Designing a minibinder against a bacterial Knr4/Smi1-like domain-containing protein

The target is a Knr4/Smi1-like domain-containing protein from bacteria.

Target sequence: MSVNIEKIIQLQKRLNVIFPQLYFDFLCEIEDGDVFEVEGSGICIYSCSDLEERNQTYQINEFEPNYFLIGQDGDLGYFVKTDSPDDNSIFSNDLGALGSLEMKKEANDIFDFAKGILLIDR

Starting binder sequence: MSERRRERAEEYFESSLEILLDRRISKGSLEEFYREAGTLKEINSEYLGWNEEEMEEFVEEVLERALRQ

Here is the predicted structure of the unmutated complex.
Amino acid sequence: MSVNIEKIIQLQKRLNVIFPQLYFDFLCEIEDGDVFEVEGSGICIYSCSDLEERNQTYQINEFEPNYFLIGQDGDLGYFVKTDSPDDNSIFSNDLGALGSLEMKKEANDIFDFAKGILLIDR
Amino acid sequence: MSERRRERAEEYFESSLEILLDRRISKGSLEEFYREAGTLKEINSEYLGWNEEEMEEFVEEVLERALRQ
């Protein structure tokens, strides 16, 4: 089932965040409820339905209020900025050290980051 | 494709403006709203194909709706 654009909009409103434009576009194109694995890696990118729970679980709003968790590889989390909608960059940080370590830029946008995405049917 | 991308950009622009307004109405600062809306106009203009007047009219329509609530 593809993600309804209204669902993404309601998520943004409920969480009071503005996603970068390209990440918003990416969410519109992936199926909700599917796990996306970046080819050749253990990196998983969350679908829209999982985003709120994952950000609550890791307390991102408390430790990194200007970022939003969009995926992970074990203890390494991946993020977008939420205070700069014109900055599409993808960042990483250790989920166990949020607030203590600086974010590391990994890619210029979600599409560059997710090259070769393997859709894993569930 | 260009029609679907345009529709998506319009929804993104509208919802982002509504979020900015929610933040700024509580602070009484419409000047900051217009400043931040300028960034959204810039990033969405390429996808919408609207001229500056059309962009400004859309922003004012969203503002007017929000103020009527």

Every structure here is predicted, and every change in binding is computed from those structures rather than measured.

1. What happens when binder Thr39, on the second helix, becomes Ile? Predicted affinity rises, and this variant becomes the working design. Both side chains rest against target Asp86, while binder Arg23 gains a salt bridge to target Asp83. The larger isoleucine may fit this target loop more snugly, although the benefit could also come through the new charge pair.

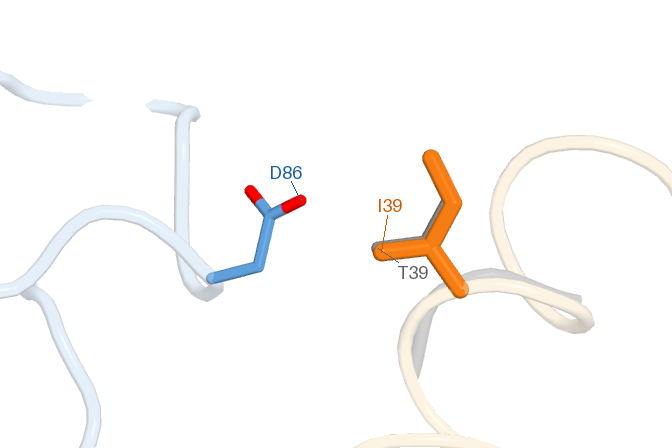
Thr39 to Ile beside target Asp86, with the old side chain in gray, the new one in orange and the target in blue. Throughout, dashed lines are the polar contacts of just the one model drawn; some don't hold up in repeat predictions, and the text doesn't count them.

2. How do Ala9 to Leu and Glu11 to Ile fare on the binder's first helix? Predicted affinity falls, and neither mutation is kept. Ala9 only grazes target Gln21 and Glu11 lies against target Ile5, but the variant cannot be placed reliably on the target. Either crowding at position 9 or the loss of a polar group at 11 could be responsible.

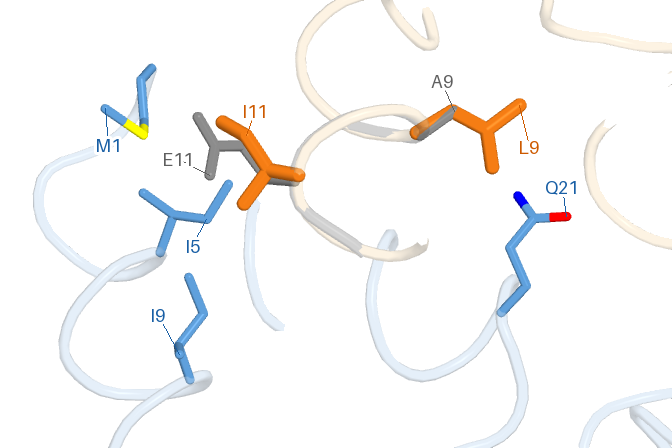
Glu11 to Ile and Ala9 to Leu, with target Met1, Ile5, Ile9 and Gln21.

3. What about binder Ser15 to Arg together with Ser16 to Asp? The pair is predicted to be very harmful and is dropped. In the working design the serines touch target Ile9 and Ile18, respectively. The variant has no dependable bound structure, but a likely cause is the cost of pulling charged groups out of water and pressing them against hydrocarbon.

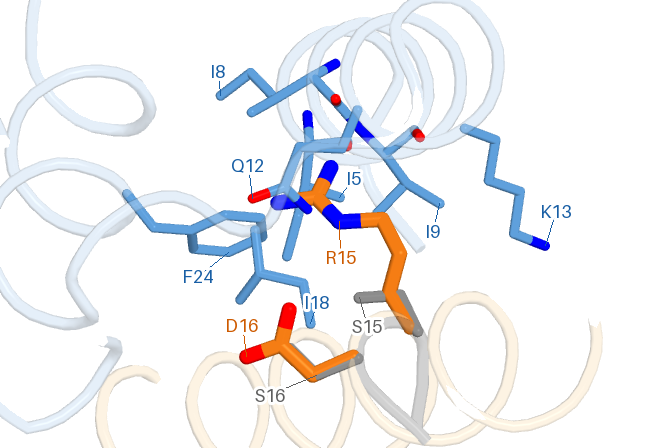
Ser15 to Arg and Ser16 to Asp, laid onto the earlier design's pose near target Ile9, Gln12, Lys13 and Ile18.

4. How does the binder respond to Glu11 to Leu with Tyr12 to Asn? Its predicted affinity falls, so the working design stands. Glu11 meets target Ile5, while Tyr12 hydrogen-bonds to the backbone of target Phe19 and Gln21 and nestles against Pro20, Gln21 and Phe24. The new contacts are uncertain. Losing the ring is a plausible cause, though this step cannot separate the mutations.

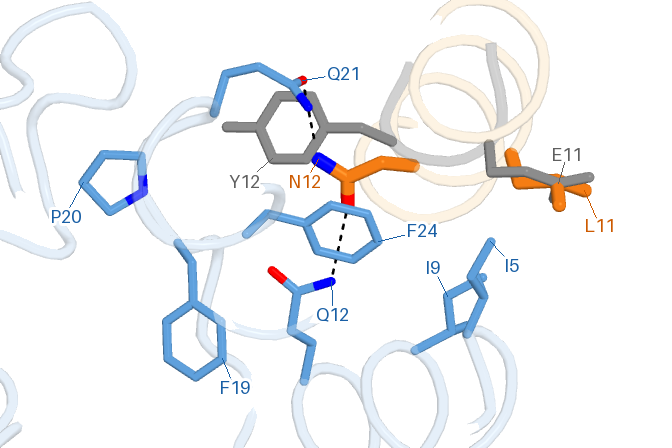
Tyr12 to Asn and Glu11 to Leu, with target Ile5, Phe19, Pro20, Gln21 and Phe24.

5. What does binder Tyr12 to Asn do alone? It is predicted to be harmful and is set aside. No convincing complex emerges, even with Glu11 in place. Asparagine can form hydrogen bonds, but it is probably too short to reach the same target backbone, and it offers target Phe24 much less surface than an aromatic ring does.

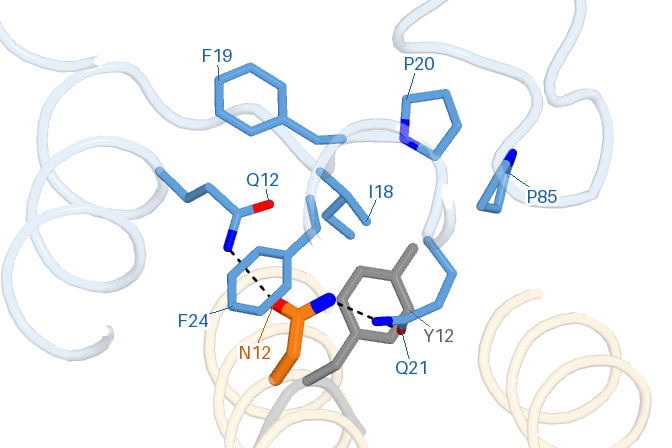
Tyr12 to Asn among target Phe19, Pro20, Gln21 and Phe24.

6. What if binder Tyr12 goes to Leu, along with Met1 to Phe? Predicted affinity falls, and both are discarded. Met1, at the binder's tip, only brushes target Asp121, so position 12 is the likelier cause. The variant's placement is unresolved, but the result suggests that a hydrophobic side chain cannot simply stand in for tyrosine's flat ring and hydroxyl.

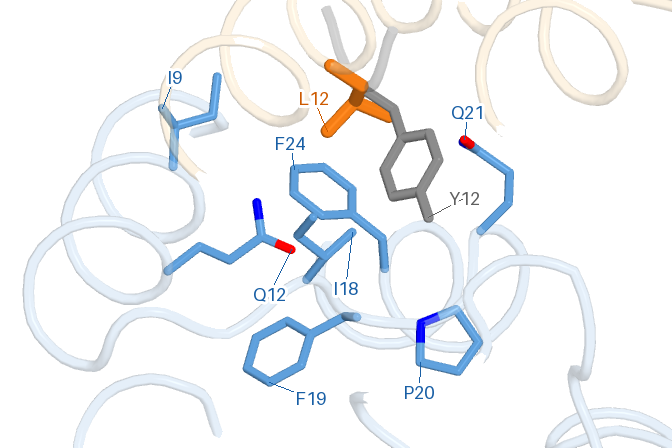
Tyr12 to Leu, with target Ile9, Phe19, Pro20, Gln21 and Phe24.

7. What comes of combining Arg8 to Leu, Arg23 to Lys and Ile39 to Pro in the binder? The set is predicted to be harmless but brings no gain, and it is not adopted. On the first helix, Leu8 gives up the salt bridge to target Glu29, stays against Ile5 and Cys28, and reaches Asp25. Lys23 keeps the bridge to target Asp83 and the hydrogen bond to Asn16's backbone, losing the one to its side chain. Pro39 scarcely reaches target Asp86. Gains and losses may be cancelling.

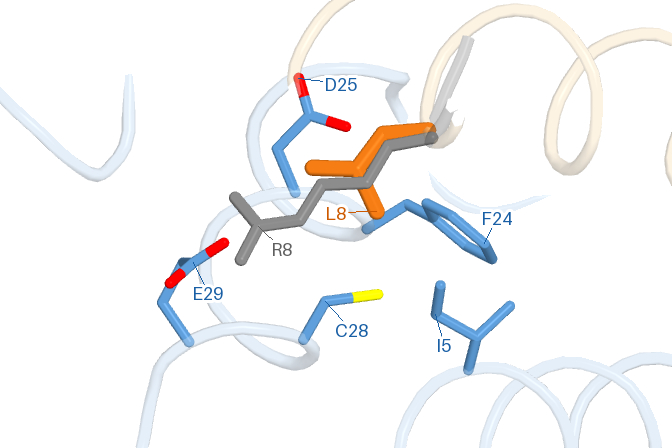
Arg8 to Leu near target Ile5, Asp25, Cys28 and Glu29.

8. How does binder Arg8 to Leu combine with Tyr12 to Asn? Predicted affinity falls sharply, leaving the working design unchanged. The variant has no reliable pose, and the drop is larger than with Asn12 alone. Arginine's salt bridge to target Glu29 may matter more once the tyrosine no longer holds the helix in place.

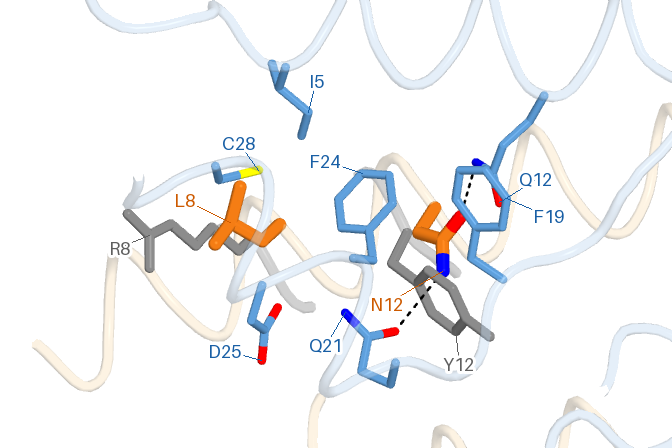
Tyr12 to Asn and Arg8 to Leu, with target Ile5, Gln21, Phe24 and Cys28.

9. Does shortening binder Glu18 to Asp, on the first helix, make a difference? Predicted affinity holds about steady, and Glu18 stays. Aspartate preserves the salt bridge to target Lys13 but loses glutamate's packing against it, so that extra packing appears to contribute little.

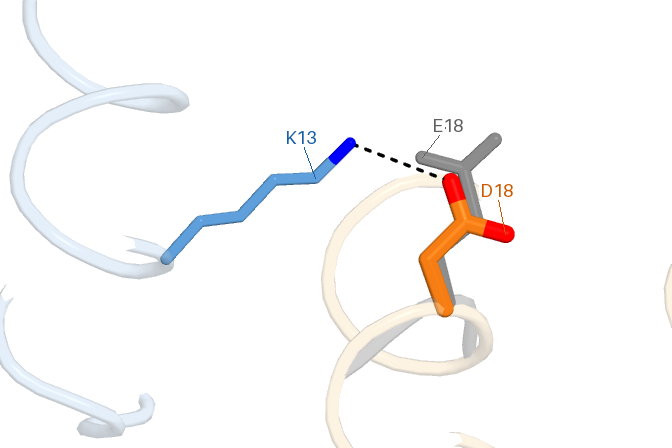
Glu18 to Asp beside target Lys13.

10. What is the effect of binder Ala9 to Leu by itself? It is predicted to be harmful, and the working design keeps alanine. Ala9 makes only glancing contact with target Gln21, and the leucine variant yields no trustworthy complex. There may be too little room for a larger side chain in this pose, which could also account for step 2.

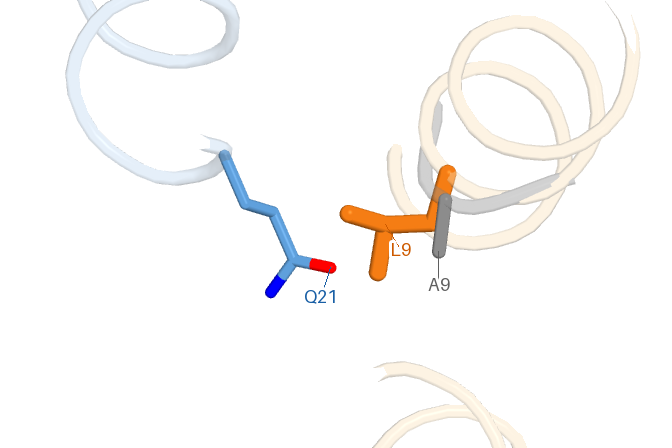
Ala9 to Leu beside target Gln21.

11. What follows from binder Arg8 to Gln, with Asn44 to Ile and Tyr47 to Phe on the second helix? Predicted affinity falls, and none is retained. Glutamine cannot reproduce Arg8's salt bridge to target Glu29, and isoleucine's side chain cannot make Asn44's hydrogen bond to target Gln21. Tyr47, which leans on that same glutamine, loses its hydroxyl. With the new pose uncertain, no single mutation can be blamed.

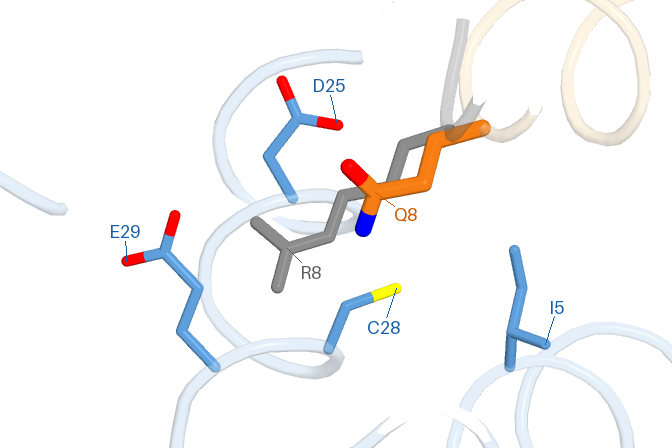
Arg8 to Gln, with target Ile5, Asp25, Cys28 and Glu29.

12. How do binder Arg8 to Leu and Arg23 to Lys perform with Ile39 left in place? They are predicted to be helpful, and both enter the working design. Leu8 loses the bridge to target Glu29 but remains a suitably nonpolar partner for Ile5 and Cys28. Lys23 still holds target Asp83 and the Asn16 backbone. Elsewhere, binder Arg5 pairs with target Asp25, and binder Glu7 and Tyr12 reach target Ile5 and Pro85, respectively. Step 7 differs only by Pro39, so proline seems to have erased this gain, perhaps by disturbing the helix.

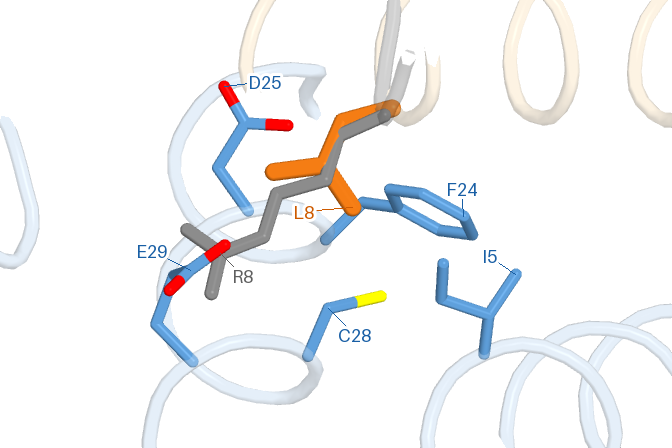
Arg8 to Leu among target Ile5, Phe24, Asp25, Cys28 and Glu29.

13. What do Glu42 to Lys and Asn44 to His do on the binder's second helix? Predicted affinity rises, and both are carried forward. Position 42 has no lasting target contact before or after, and His44 loses asparagine's hydrogen bond to target Gln21, so their own contacts do not explain the gain. The binder shifts, however: its Arg4 forms a salt bridge with target Glu6, and its Leu8 trades target Cys28 for Glu6 and Ile9. The contacts just gained by binder Arg5 and Glu7 disappear.

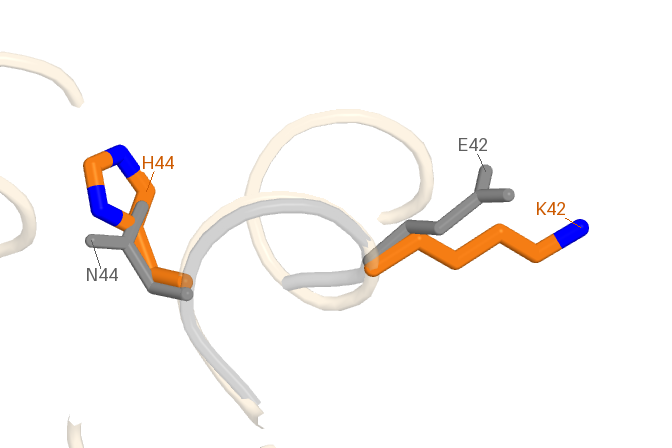
Asn44 to His and Glu42 to Lys, with the old binder laid onto the new pose and no target residue near enough to draw.

14. In this shifted pose, what is the result of binder Tyr12 to Asn with Ser16 to Gln? Predicted affinity falls, and the pair is left behind. Tyr12 now lies against target Ile9 and Phe24 and hydrogen-bonds to Gln21. Of these partners Asn12 keeps only Phe24, and it bonds to target Gln12 instead. Gln16 also bonds to target Gln12 while staying against Ile18. The new polar links apparently cannot make up for the ring.

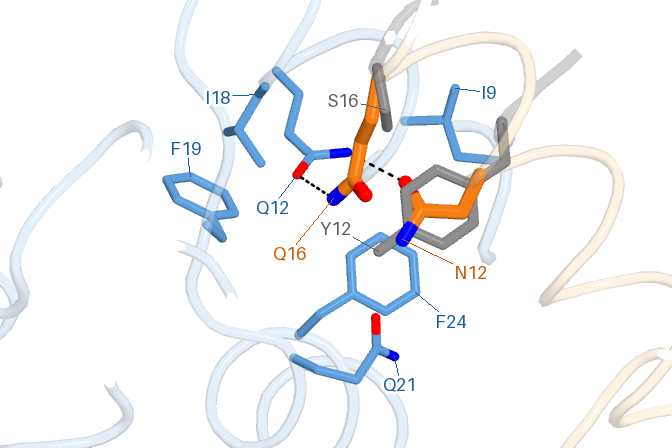
Tyr12 to Asn and Ser16 to Gln, with target Ile9, Gln12, Ile18, Gln21 and Phe24.

15. And what of binder Tyr12 to Asn with Ser16 unchanged? It is predicted to be very harmful, so tyrosine stays. Asn12 touches target Ile9 and Phe24 and bonds to Gln12 in place of Gln21, while binder Leu20 loses touch with target Ile18 and Asp83. The milder drop in step 14 suggests that binder Gln16 partly cushions the loss of tyrosine.

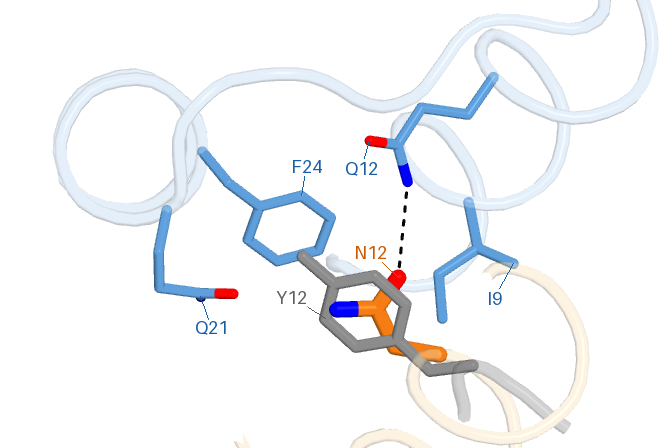
Tyr12 to Asn near target Ile9, Gln12, Gln21 and Phe24.

16. How does the binder's first helix take Ala9 to Leu, Ser15 to Val and Ser16 to Gln together? Predicted affinity rises, and all three join the working design. Leu9 reaches target Phe24, where alanine had no steady partner. Val15 keeps serine's contact with target Lys13 and adds the hydrophobic Ile9. Gln16 exchanges contact with target Ile18 for a hydrogen bond to Gln12, which binder Tyr12 and Ile19 now also engage. The credit cannot be divided. Leu9 was unfavorable in step 10, and the shifted pose or its new neighbors may now accommodate it.

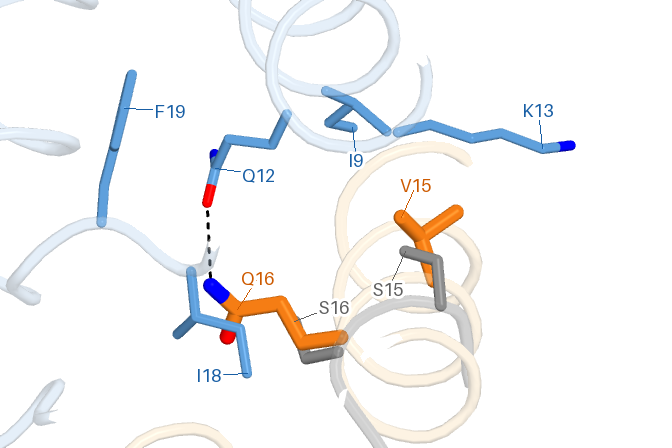
Ser15 to Val and Ser16 to Gln, with target Ile9, Gln12, Lys13 and Ile18.

17. Where do binder Gln16 to Ala and Lys23 to Glu lead? Predicted affinity falls steeply, and neither is kept. No clear bound arrangement remains. Alanine cannot supply the hydrogen bond to target Gln12, and glutamate would put a negative charge near target Asp83, where lysine forms a salt bridge and also bonds to the Asn16 backbone. Either change, or both, could be costly.

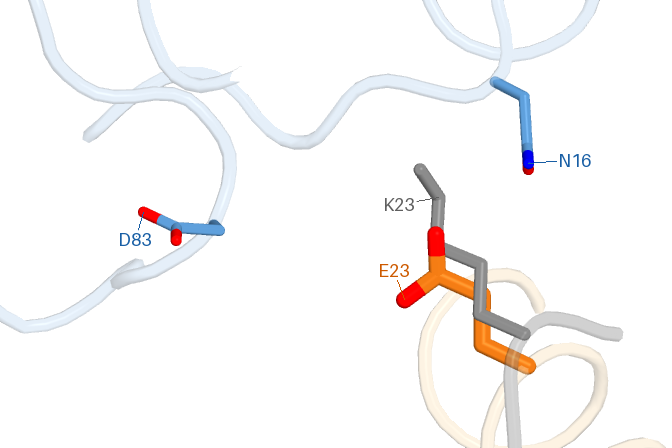
Lys23 to Glu beside target Asn16 and Asp83.

18. What happens with Arg4 to Lys and Asp22 to Ile, at opposite ends of the binder's first helix? The combination is predicted to be very harmful, and the working design is unchanged. Arg4's salt bridge to target Glu6 and Asp22's hydrogen bond to target Asn16 both vanish, and neither replacement finds a steady partner. Binder Gln16 and Ile19 also lose target Gln12, suggesting that one or both ends help to seat the middle of the helix.

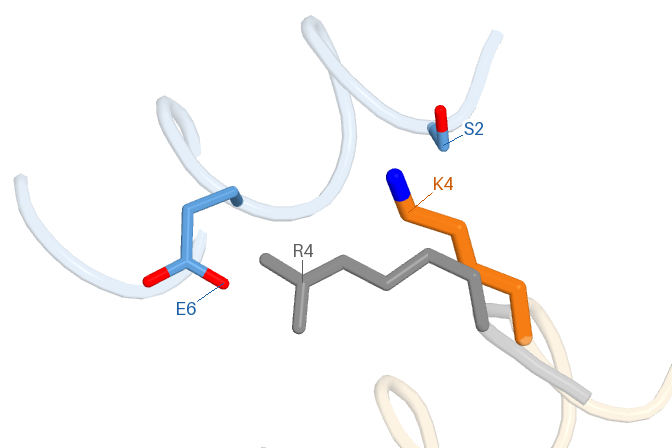
Arg4 to Lys near target Ser2 and Glu6.

The best design overall is the one from step 16, with predicted affinity far above that of the start and a confidently modelled interface. It carries Arg8 to Leu, Ala9 to Leu, Ser15 to Val, Ser16 to Gln, Arg23 to Lys, Thr39 to Ile, Glu42 to Lys and Asn44 to His.

Final binder sequence: MSERRRELLEEYFEVQLEILLDKRISKGSLEEFYREAGILKKIHSEYLGWNEEEMEEFVEEVLERALRQ

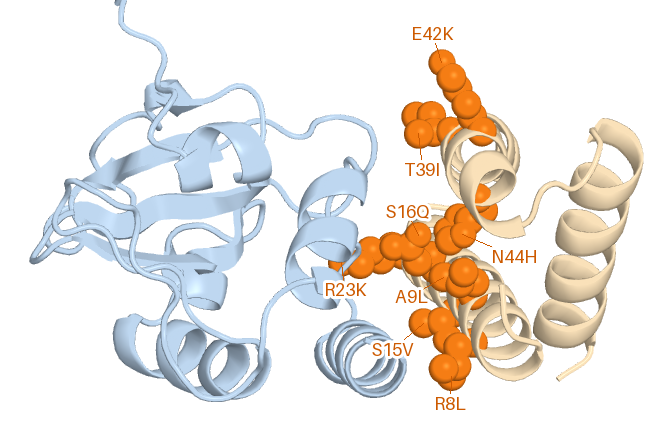
The whole final complex, with the target in pale blue, the binder in pale orange and side chains that differ from the start as orange spheres.

Against this target, the predictions favor a first helix with a largely hydrophobic center. Binder Tyr12 lies against target Ile9, Gln12 and Phe24, and every variant that replaces it loses predicted affinity. Around it, nonpolar side chains at binder positions 8, 9, 15 and 19 meet target Ile5, Phe24, Ile9 and Ile18, respectively, although leucine at 9 depends on its context.

Polar partners complete the favored pattern: binder Arg4 for target Glu6, binder Gln16 for target Gln12, binder Asp22 for target Asn16, and a positive charge at binder position 23 for target Asp83. On the second helix, binder Ile39, Leu40 and Ile43 cover the target loop at Pro85 and Asp86, while binder Tyr47 meets target Phe24 and Asp25.

The predictions argue against removing the ring at binder position 12 or placing proline at 39. They also disfavor charges at 15 and 16, alanine at 16 with an acid at 23, and lysine at 4 with isoleucine at 22, though each of these last warnings rests on a pair of mutations made together.